The starting design is a three-helix minibinder of 89 residues, aimed at ribosome-binding factor A from an unclassified member of the Chloroflexota; the target chain shown may be one domain of the full protein. Modelled against the target, this design does not settle into any placement that can be trusted, so its contacts cannot be listed. All structures and binding effects described here are computed, not measured, and remain predictions however plausible they look. Each design below is compared with the reference, meaning the preferred design at that point.

Target sequence: MATTRRQKRIGELLKEELGILLLREARDPRLVGVTVTEVEISPDLGHARVFISLIGDEAERAGALEALDHASGFLRRQLAGRLDLRRVPRLSFHFDESMERGQRILSILHQIEQAHEDEET

Starting design, the first reference: MSEKEKVKKAYEILRKILKTLENLVKDLKEEQERISSDEIEYLIEVLEKQIKRLKRFLKEPSPPYQIFFARQYFKEQLEKIKERIKEIQ

Predicted complex (target, then binder):
């Protein structure tokens, strides 16, 4: 599906700001370790699908989704202040399915490994 | 580099990350004794959760793609935690 330059720019801004908010402002222990991997914003900019990852057991992963849904109002208020947007999109949270994304992850990791070929630590 | 060598290197990196996380917990617990802080207490909780998860991950065999993913995941988690610690100091 074609994504406009505006959608892509706003998606990247949301991804960056959500990552910061989850680390610095959200104090729910169930959100510990949650990483935002991608944000897909709707064409009308009213809805954002936020994809997350978490290395944890099934209960921890389910708890993280519950915590994110509970925190969605807080996150939207914080985003409004940080992004100077008249309307912040509604947020929905989805796990980034690791098995379906494994090959893309391997491609990204191979690129990173070439950059780290001299790493000795 | 062969896949086998890449896997071995990824495990080495994961074990180094684990040691770094454990050292950060030790340092923060010493600081907590000097200055009681909700921020430090929270960071200790964060670190201990990630240590437990990484230890659990390392105890079970995983396919190479999961090992490569975990290496990047825990590397990013460590860097975020380090950044947060700098902000407190």
């Amino acid at each position: 599906m074609a994504t406009t330059r505006r959608q892509k720019r706003i998606g990247e801004l949301l991804k960056e700001e959500l990552g910061i908010l989850l680390l610095r402002e959200a104090r729910d222990p169930r959100l510990v370790g949650v990483t935002v991997t991608e944000v897909e914003i709707s064409p009308d900019l009213g809805h954002a699908r936020v994809f997350i990852s978490l290395i944890g057991d099934e209960a921890e992963r389910a708890g993280a989704l519950e915590a994110l849904d509970h925190a969605s109002g807080f996150l939207r208020r914080q985003l409004a202040g940080r992004l100077d947007l008249r309307r912040v999109p509604r947020l929905s949270f989805h796990f980034d399915e690791s098995m379906e994304r494994g090959q893309r992850i391997l491609s990204i990791l191979h690129q990173i490994e070439q950059a780290h070929e001299d790493e000795e630590t | 580099m062969s896949e086998k060598e890449k896997v071995k290197k990824a495990y080495e990196i994961l074990r180094k990350i684990l040691k770094t996380l454990e050292n950060l917990v030790k340092d923060l617990k010493e600081e907590q004794e000097r200055i009681s802080s909700d921020e430090i207490e929270y960071l200790i909780e964060v670190l201990e959760k990630q240590i437990k998860r990484l230890k659990r991950f390392l105890k079970e065999p995983s396919p190479p793609y999961q090992i490569f993913f975990a290496r990047q995941y825990f590397k990013e988690q460590l860097e975020k935690i380090k950044e947060r610690i700098k902000e407190i100091q």

The first design carries two mutations in the binder's third helix: glutamine in place of Glu76 and valine in place of Lys80. With no trustworthy pose for the reference, what the old residues touch is unknown. The double variant is predicted to show binding about on par with the reference, which therefore stays unchanged. The new pose is no more certain than the old, so the contacts offer no explanation.

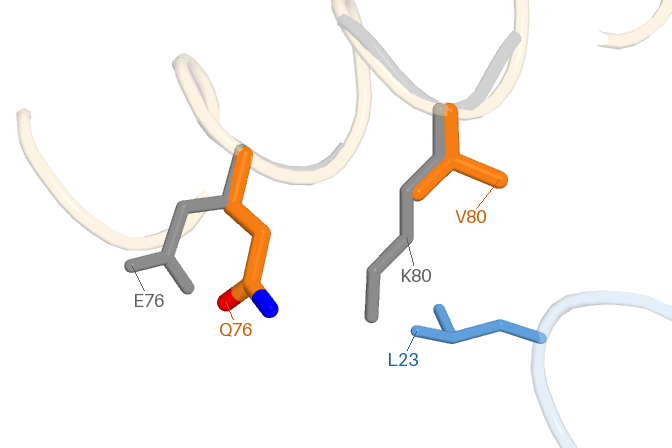
Glutamine in place of Glu76 and valine in place of Lys80, with the old binder laid onto the new pose and target Leu23 drawn; old side chains are gray, new ones orange and target residues blue. Dashes in these pictures mark polar contacts in a single prediction; some don't hold up in repeat predictions, and the text doesn't count them.

The next design has a single mutation, phenylalanine in place of Arg71, also in the third helix. The contacts of Arg71 are again unknown. Should this mutation be adopted, the target is predicted to be held more tightly, and the variant becomes the reference. Phe71 now packs against target residues Gln111 and Ile112. A likely reason is that an aromatic, uncharged side chain suits the hydrophobic Ile112 better than a charged arginine does.

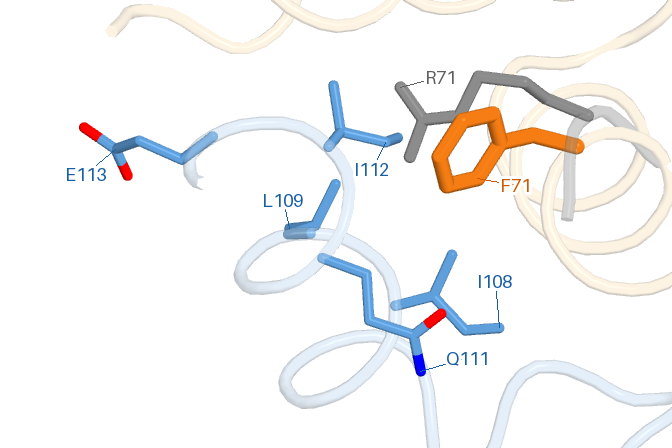
Phenylalanine in place of Arg71, near target residues Ile108, Leu109, Gln111, Ile112 and Glu113.

Two mutations follow at the start of the binder: arginine in place of Met1, in the leading loop, and tyrosine in place of Lys6, in the first helix. Met1 packs against the target's Glu113 and His116, and Lys6 against its Leu109. The variant shows better predicted binding, and both mutations are carried forward. Arg1 forms a salt bridge with Glu113, while Tyr6 packs on both Leu109 and Ile112. Opposite charge at one position and an aromatic ring beside hydrophobic residues at the other probably both suit the site, but the two effects are not separated.

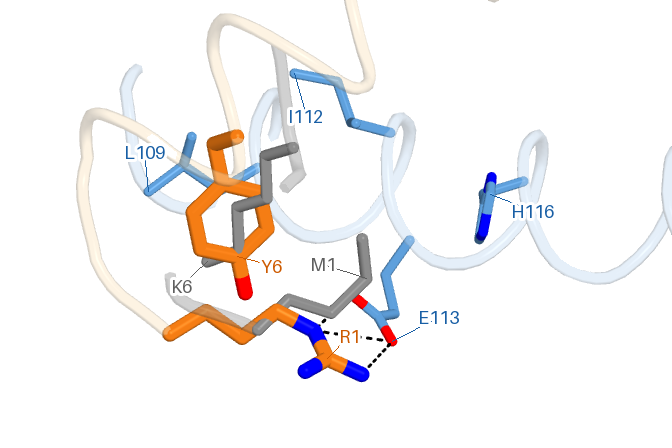
Arginine in place of Met1 and tyrosine in place of Lys6, near target residues Leu109, Ile112, Glu113 and His116.

The next mutation is tryptophan in place of Tyr42, in the second helix. Tyr42 hydrogen-bonds to the backbone of the target's Ala26 and packs on its Arg27. The binder bearing tryptophan is predicted to stick to the target better than the reference does, and it replaces it. The hydrogen bond to Ala26 is gone, as is one from the binder's Lys49 to the backbone of the target's Pro29, but Trp42 packs on Arg27, Pro29 and Val32. The larger aromatic surface plausibly outweighs the lost polar contacts.

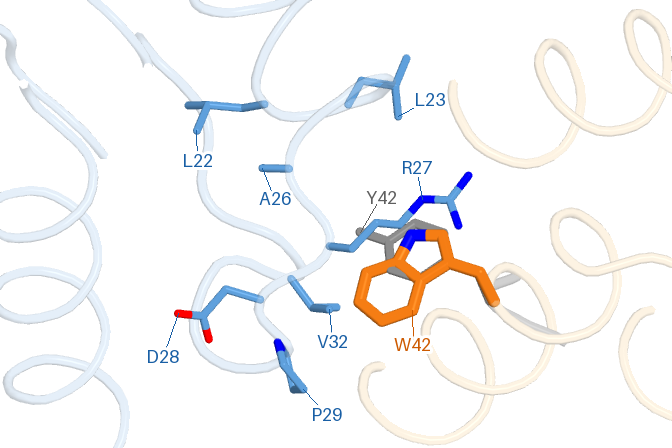
Tryptophan in place of Tyr42, near target residues Leu22, Leu23, Ala26, Arg27, Asp28, Pro29 and Val32.

The same helix then takes tyrosine in place of Glu39 and arginine in place of Trp42. Glu39 makes only slight contact with the target's Arg27, whereas Trp42 packs on Arg27, Pro29 and Val32. Within the binder, this pair of mutations greatly decreases the predicted affinity for the target, and the reference stands. Tyr39 grazes the target's Arg24. Arg42 hydrogen-bonds to the backbone of Leu23 and Ala26, but it gives up the tryptophan's packing and sits close to Arg27, a residue of like charge. That loss and repulsion may explain much of the decline, though the part played by Tyr39 is unknown.

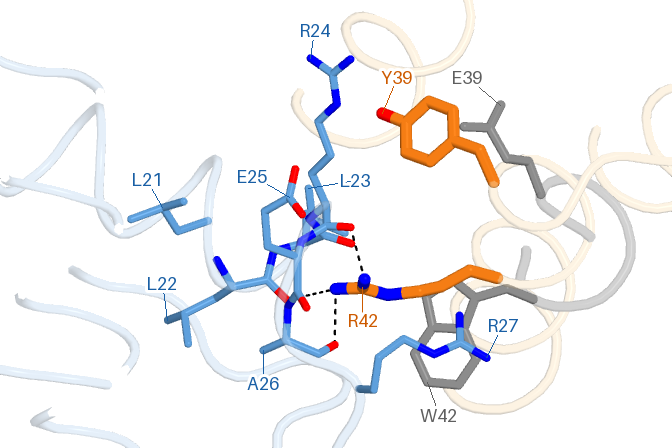
Tyrosine in place of Glu39 and arginine in place of Trp42, near target residues Leu21, Leu22, Leu23, Arg24, Glu25, Ala26 and Arg27.

Next come arginine in place of Glu12, in the first helix, and methionine in place of Lys52, in the second. Neither old residue has a steady contact with the target. Effect on the binder's hold on the target: tighter, by prediction, so both mutations enter the reference. Arg12 still shows no steady contact, and Met52 only grazes Glu60. Nearby, the binder's Lys9 gains hydrogen bonds to the backbone of Ile112, Glu113 and Ala115. Replacing a negative charge near the target's acidic tail may help, but the direct contacts do not settle the matter.

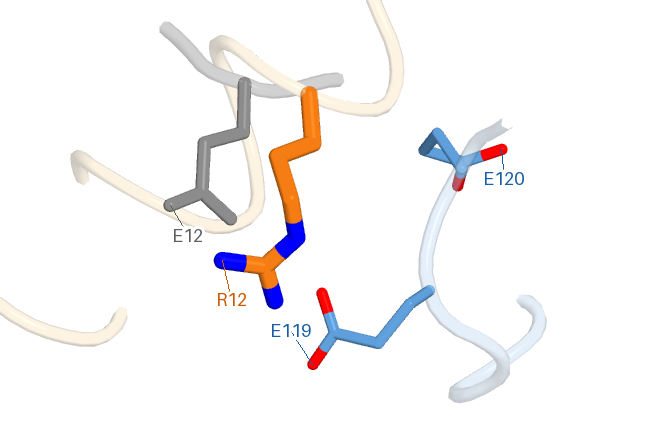
Arginine in place of Glu12, near target residues Glu119 and Glu120.

Two third-helix mutations are tried next: methionine in place of Tyr73 and glutamine in place of Glu87. Tyr73 hydrogen-bonds to the backbone of the target's Gly33 and packs on Gly33, Leu54 and Ile55; Glu87 forms a salt bridge with Arg24. The double variant is predicted to show far weaker binding than the reference, which is kept. No trustworthy pose remains, so no new contacts can be described. Methionine lacks the tyrosine's hydroxyl and ring, and glutamine lacks the charge that pairs with Arg24; either loss could matter.

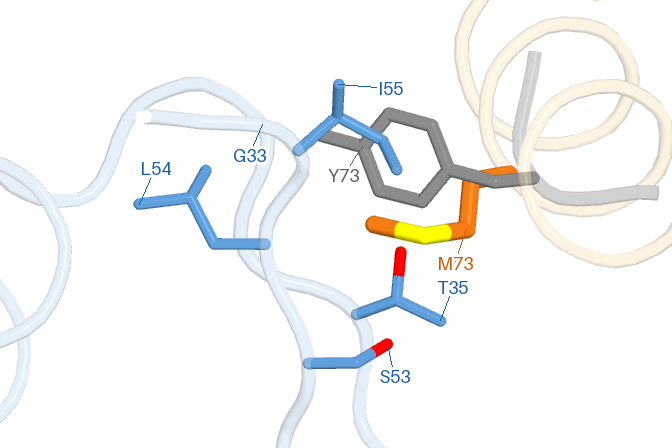
Methionine in place of Tyr73, near target residues Gly33, Thr35, Ser53, Leu54 and Ile55.

The following design, with a single mutation in the first helix, puts leucine in place of Ile13, which touches the target's Ala115 only lightly. Should leucine be adopted, the target is predicted to be held about equally tightly, and isoleucine is retained. Leu13 packs on both Ile112 and Ala115, yet this brings no clear predicted gain. The two side chains are similar in size and both hydrophobic, which may be why so little changes.

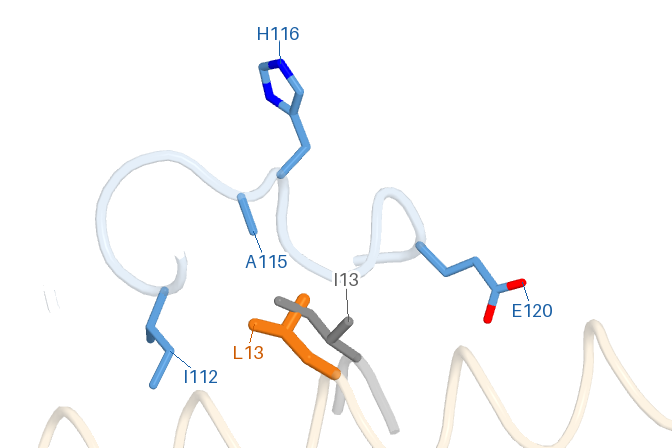
Leucine in place of Ile13, near target residues Ile112, Ala115, His116 and Glu120.

In the second helix, glutamate is placed at Lys49, which packs on the target's Val32. The variant shows far poorer predicted binding and is set aside. Glu49 still packs on Val32, but it brings a negative charge close to the target's Glu60, and the salt bridge between the binder's Arg56 and the target's Asp57 disappears. New hydrogen bonds from Trp42 and Gln77 do not compensate. Since this is the only mutation, repulsion between like charges is a reasonable inference.

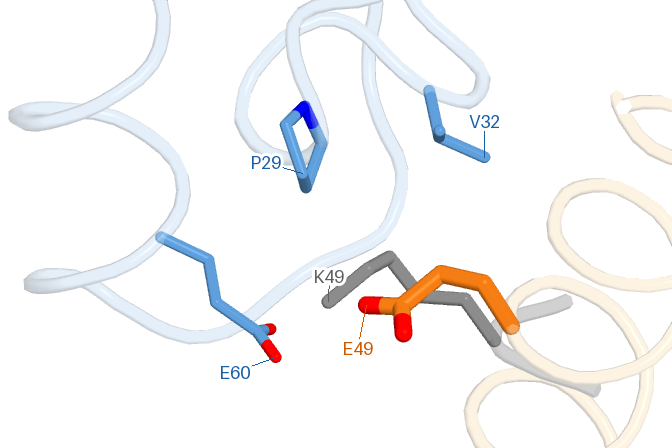
Glutamate in place of Lys49, near target residues Pro29, Val32 and Glu60.

Four mutations are then combined: arginine in place of Glu45 and isoleucine in place of Lys49, in the second helix, with glutamine in place of Tyr65 and serine in place of Gln72, in the third. Glu45 grazes Pro29 and Lys49 packs on Val32; Tyr65 lightly touches Met99, Glu100 and Ile105, and Gln72 packs on Ile108. The binder bearing all four is predicted to stick to the target better than the reference does, and all four are carried forward. Arg45 now packs on Pro29 and Gln65 on Ile105, while Ile49 and Ser72 keep the contacts of their predecessors. An uncharged, hydrophobic isoleucine plausibly suits Val32, but the gain cannot be assigned to any one mutation.

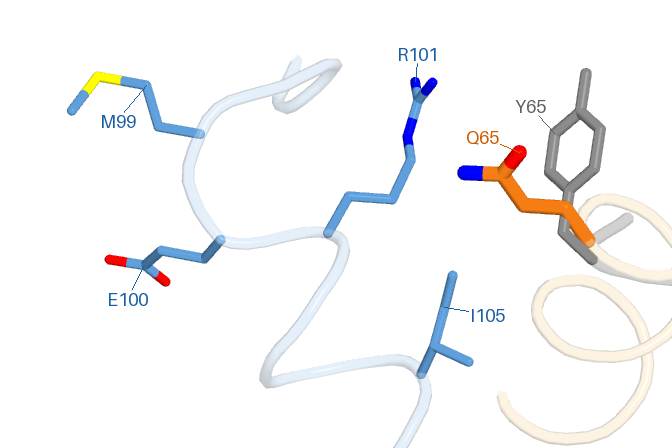
Glutamine in place of Tyr65, near target residues Met99, Glu100, Arg101 and Ile105.

Leucine in place of Ile13 returns, now paired with isoleucine in place of Arg45. Ile13 grazes Ala115, and Arg45 packs on Pro29. Within the binder, this pair does not noticeably alter the predicted affinity for the target, and the reference stays as it is. Leu13 again packs on Ile112 and Ala115, whereas Ile45 has no steady contact. The contact between Arg45 and Pro29 may therefore contribute little, although a small loss there could be masked by the other mutation.

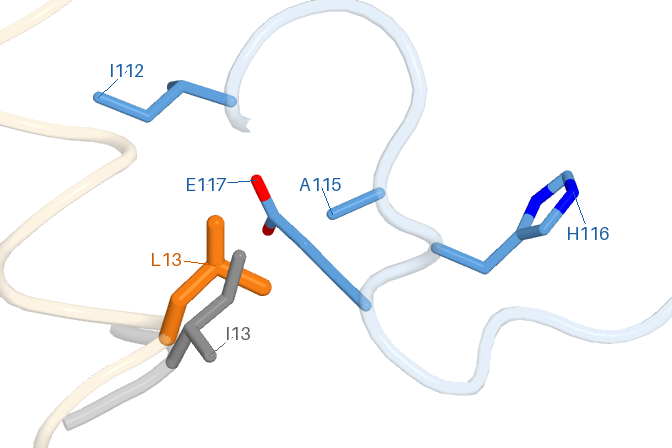
Leucine in place of Ile13, near target residues Ile112, Ala115, His116 and Glu117.

Another set of four has glutamate in place of both Arg1 and Arg45, glycine in place of Gln65, and methionine in place of Phe68. Arg1 forms the salt bridge with Glu113, Arg45 packs on Pro29, Gln65 packs on Ile105, and Phe68 packs on Ile105, Ile108, Leu109 and Ile112. Effect on the binder's hold on the target: looser, by prediction, so none is adopted. Glu1 has no steady contact, Glu45 and Gly65 make only slight ones, and Met68 still reaches all four hydrophobic residues. Losing the charge pairing at Glu113 is one likely factor, but the four mutations are not separated.

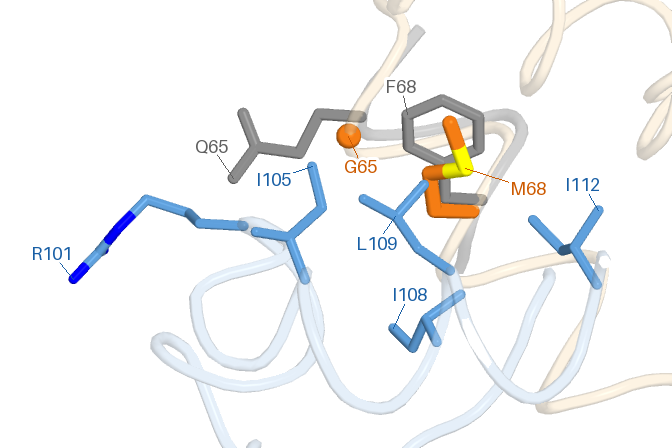
Glycine in place of Gln65 and methionine in place of Phe68, near target residues Arg101, Ile105, Ile108, Leu109 and Ile112.

Position 68 is altered again, with isoleucine in place of Phe68, alongside leucine in place of Ile81; both lie in the third helix. Phe68 packs on the same four hydrophobic target residues, while Ile81 has no steady contact. The variant is predicted to show far weaker binding than the reference, which remains in place. No trustworthy pose is left to inspect. Isoleucine is smaller than phenylalanine and may fill the space among those residues poorly, though leucine at 81 cannot be excluded as a cause.

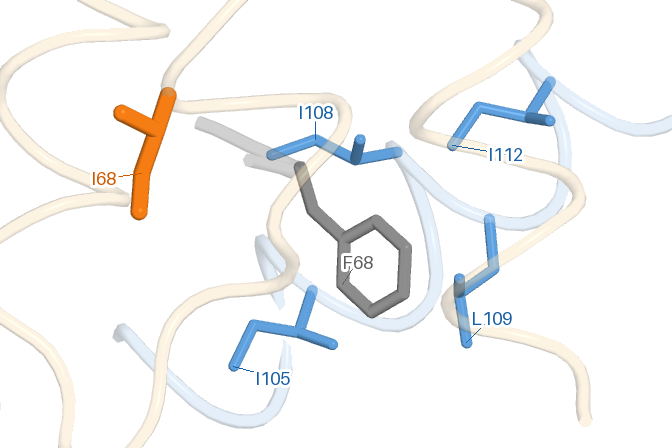
Isoleucine in place of Phe68, laid onto the earlier design's pose, near target residues Ile105, Ile108, Leu109 and Ile112.

A single mutation in the first helix follows: arginine in place of Ala10, which just grazes the target's Ile112. Should it be adopted, the target is predicted to be held much more weakly, so alanine stays. Arg10 does pack on Glu113 and form a salt bridge with it. In the same model, however, Arg1 loses its salt bridge with Glu113, Tyr6 its packing on Ile112, and Lys9 its hydrogen bond to the backbone of Ile112. The bulk of arginine probably disturbs neighbours that a small alanine accommodates.

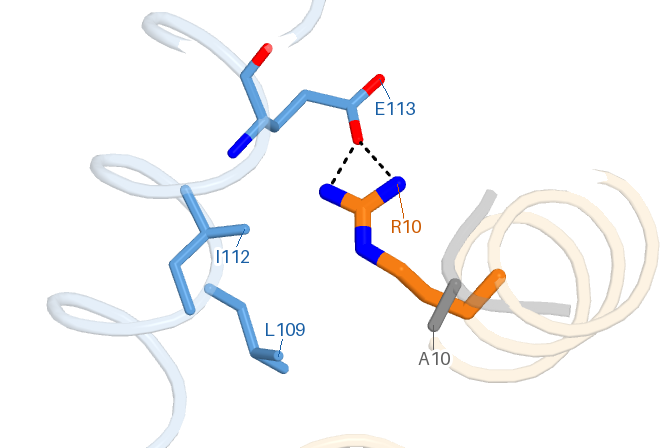
Arginine in place of Ala10, near target residues Leu109, Ile112 and Glu113.

Four more mutations span two helices: leucine in place of Arg45 and of Val46, aspartate in place of Phe69, and threonine in place of Tyr73. Arg45 packs on Pro29, Val46 on Val32, and Phe69 lightly touches Ile108; Tyr73 packs on Gly33, Leu54 and Ile55 and hydrogen-bonds to the backbone of Gly33. The variant shows far poorer predicted binding, and the reference is unchanged. The pose is no longer trustworthy. Threonine is much smaller than tyrosine, and aspartate puts a charge near a hydrophobic residue, so both are plausible contributors, but neither is isolated.

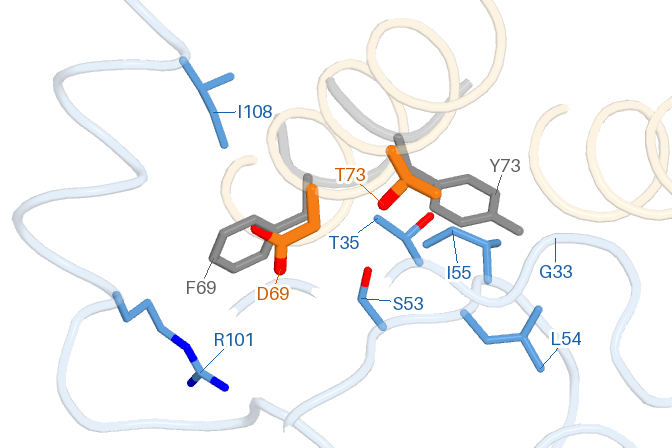
Aspartate in place of Phe69 and threonine in place of Tyr73, laid onto the earlier design's pose, near target residues Gly33, Thr35, Ser53, Leu54, Ile55, Arg101 and Ile108.

A further design combines lysine in place of Tyr6, lysine in place of Arg53, methionine in place of Phe69 and serine in place of Phe74. Tyr6 packs on Leu109, Ile112 and Glu113 and hydrogen-bonds to Glu113; Arg53 hydrogen-bonds to the backbone of Val32 and forms a salt bridge with Glu60; Phe69 grazes Ile108, and Phe74 packs on Ile55. The binder bearing these mutations is predicted to stick to the target worse than the reference does, and none is kept. Lys6 gains a salt bridge with Glu113 but loses Ile112, Lys53 loses Glu60, Met69 packs on Met99 and Ile108, and Ser74 only grazes Ile55. Lost hydrophobic contact at positions 6 and 74 is a likely part of the cause.

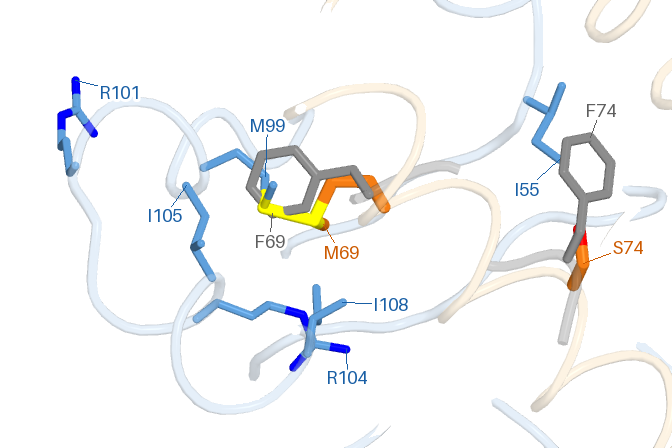
Methionine in place of Phe69 and serine in place of Phe74, near target residues Ile55, Met99, Arg101, Arg104, Ile105 and Ile108.

The overall best is thus the design that introduces Arg45, Ile49, Gln65 and Ser72 on top of Arg1, Tyr6, Arg12, Trp42, Met52 and Phe71. It is predicted to bind far better than the starting design, and its modelled interface is confident.

Final design: RSEKEYVKKAYRILRKILKTLENLVKDLKEEQERISSDEIEWLIRVLEIQIMRLKRFLKEPSPPQQIFFAFSYFKEQLEKIKERIKEIQ

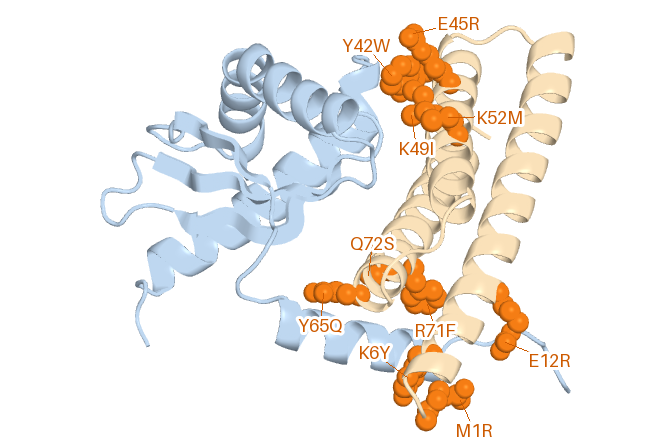
The whole final complex, with the target in pale blue, the binder in pale orange and the side chains that differ from the starting design as orange spheres.

Taken together, the predictions favor a binder that covers the target's hydrophobic residues with large side chains and matches the charges around them. Along Ile105, Ile108, Leu109 and Ile112, they favor aromatic residues at positions 6, 68 and 71. Only the gain at 71 is isolated; the losses at 6 and 68 come in combinations. Around Gly33, Leu54 and Ile55, Tyr73 and Phe74 appear worth keeping, with the same caution. Beside Arg27, Pro29 and Val32, tryptophan at 42 is favored over tyrosine in a direct comparison, and arginine there accompanies a large predicted loss.

Charge needs equal care. Basic residues suit the acidic side chains of the target: Arg1 at Glu113, Arg12 at Glu117, and Arg53 and Arg56 at Glu60, with Arg56 also meeting Asp57. Glu87 answers Arg24, though its loss is tested only together with that of Tyr73. Position 49 tolerates lysine or isoleucine, but glutamate is strongly disfavored near Glu60. Position 10 calls for a small residue, since arginine is costly there even with a salt bridge of its own. Positions 13 and 45 look more permissive, as leucine at 13 and isoleucine at 45 together leave the prediction about level. New contacts alone are a poor guide; the predictions favor mutations that also leave the neighbouring contacts intact.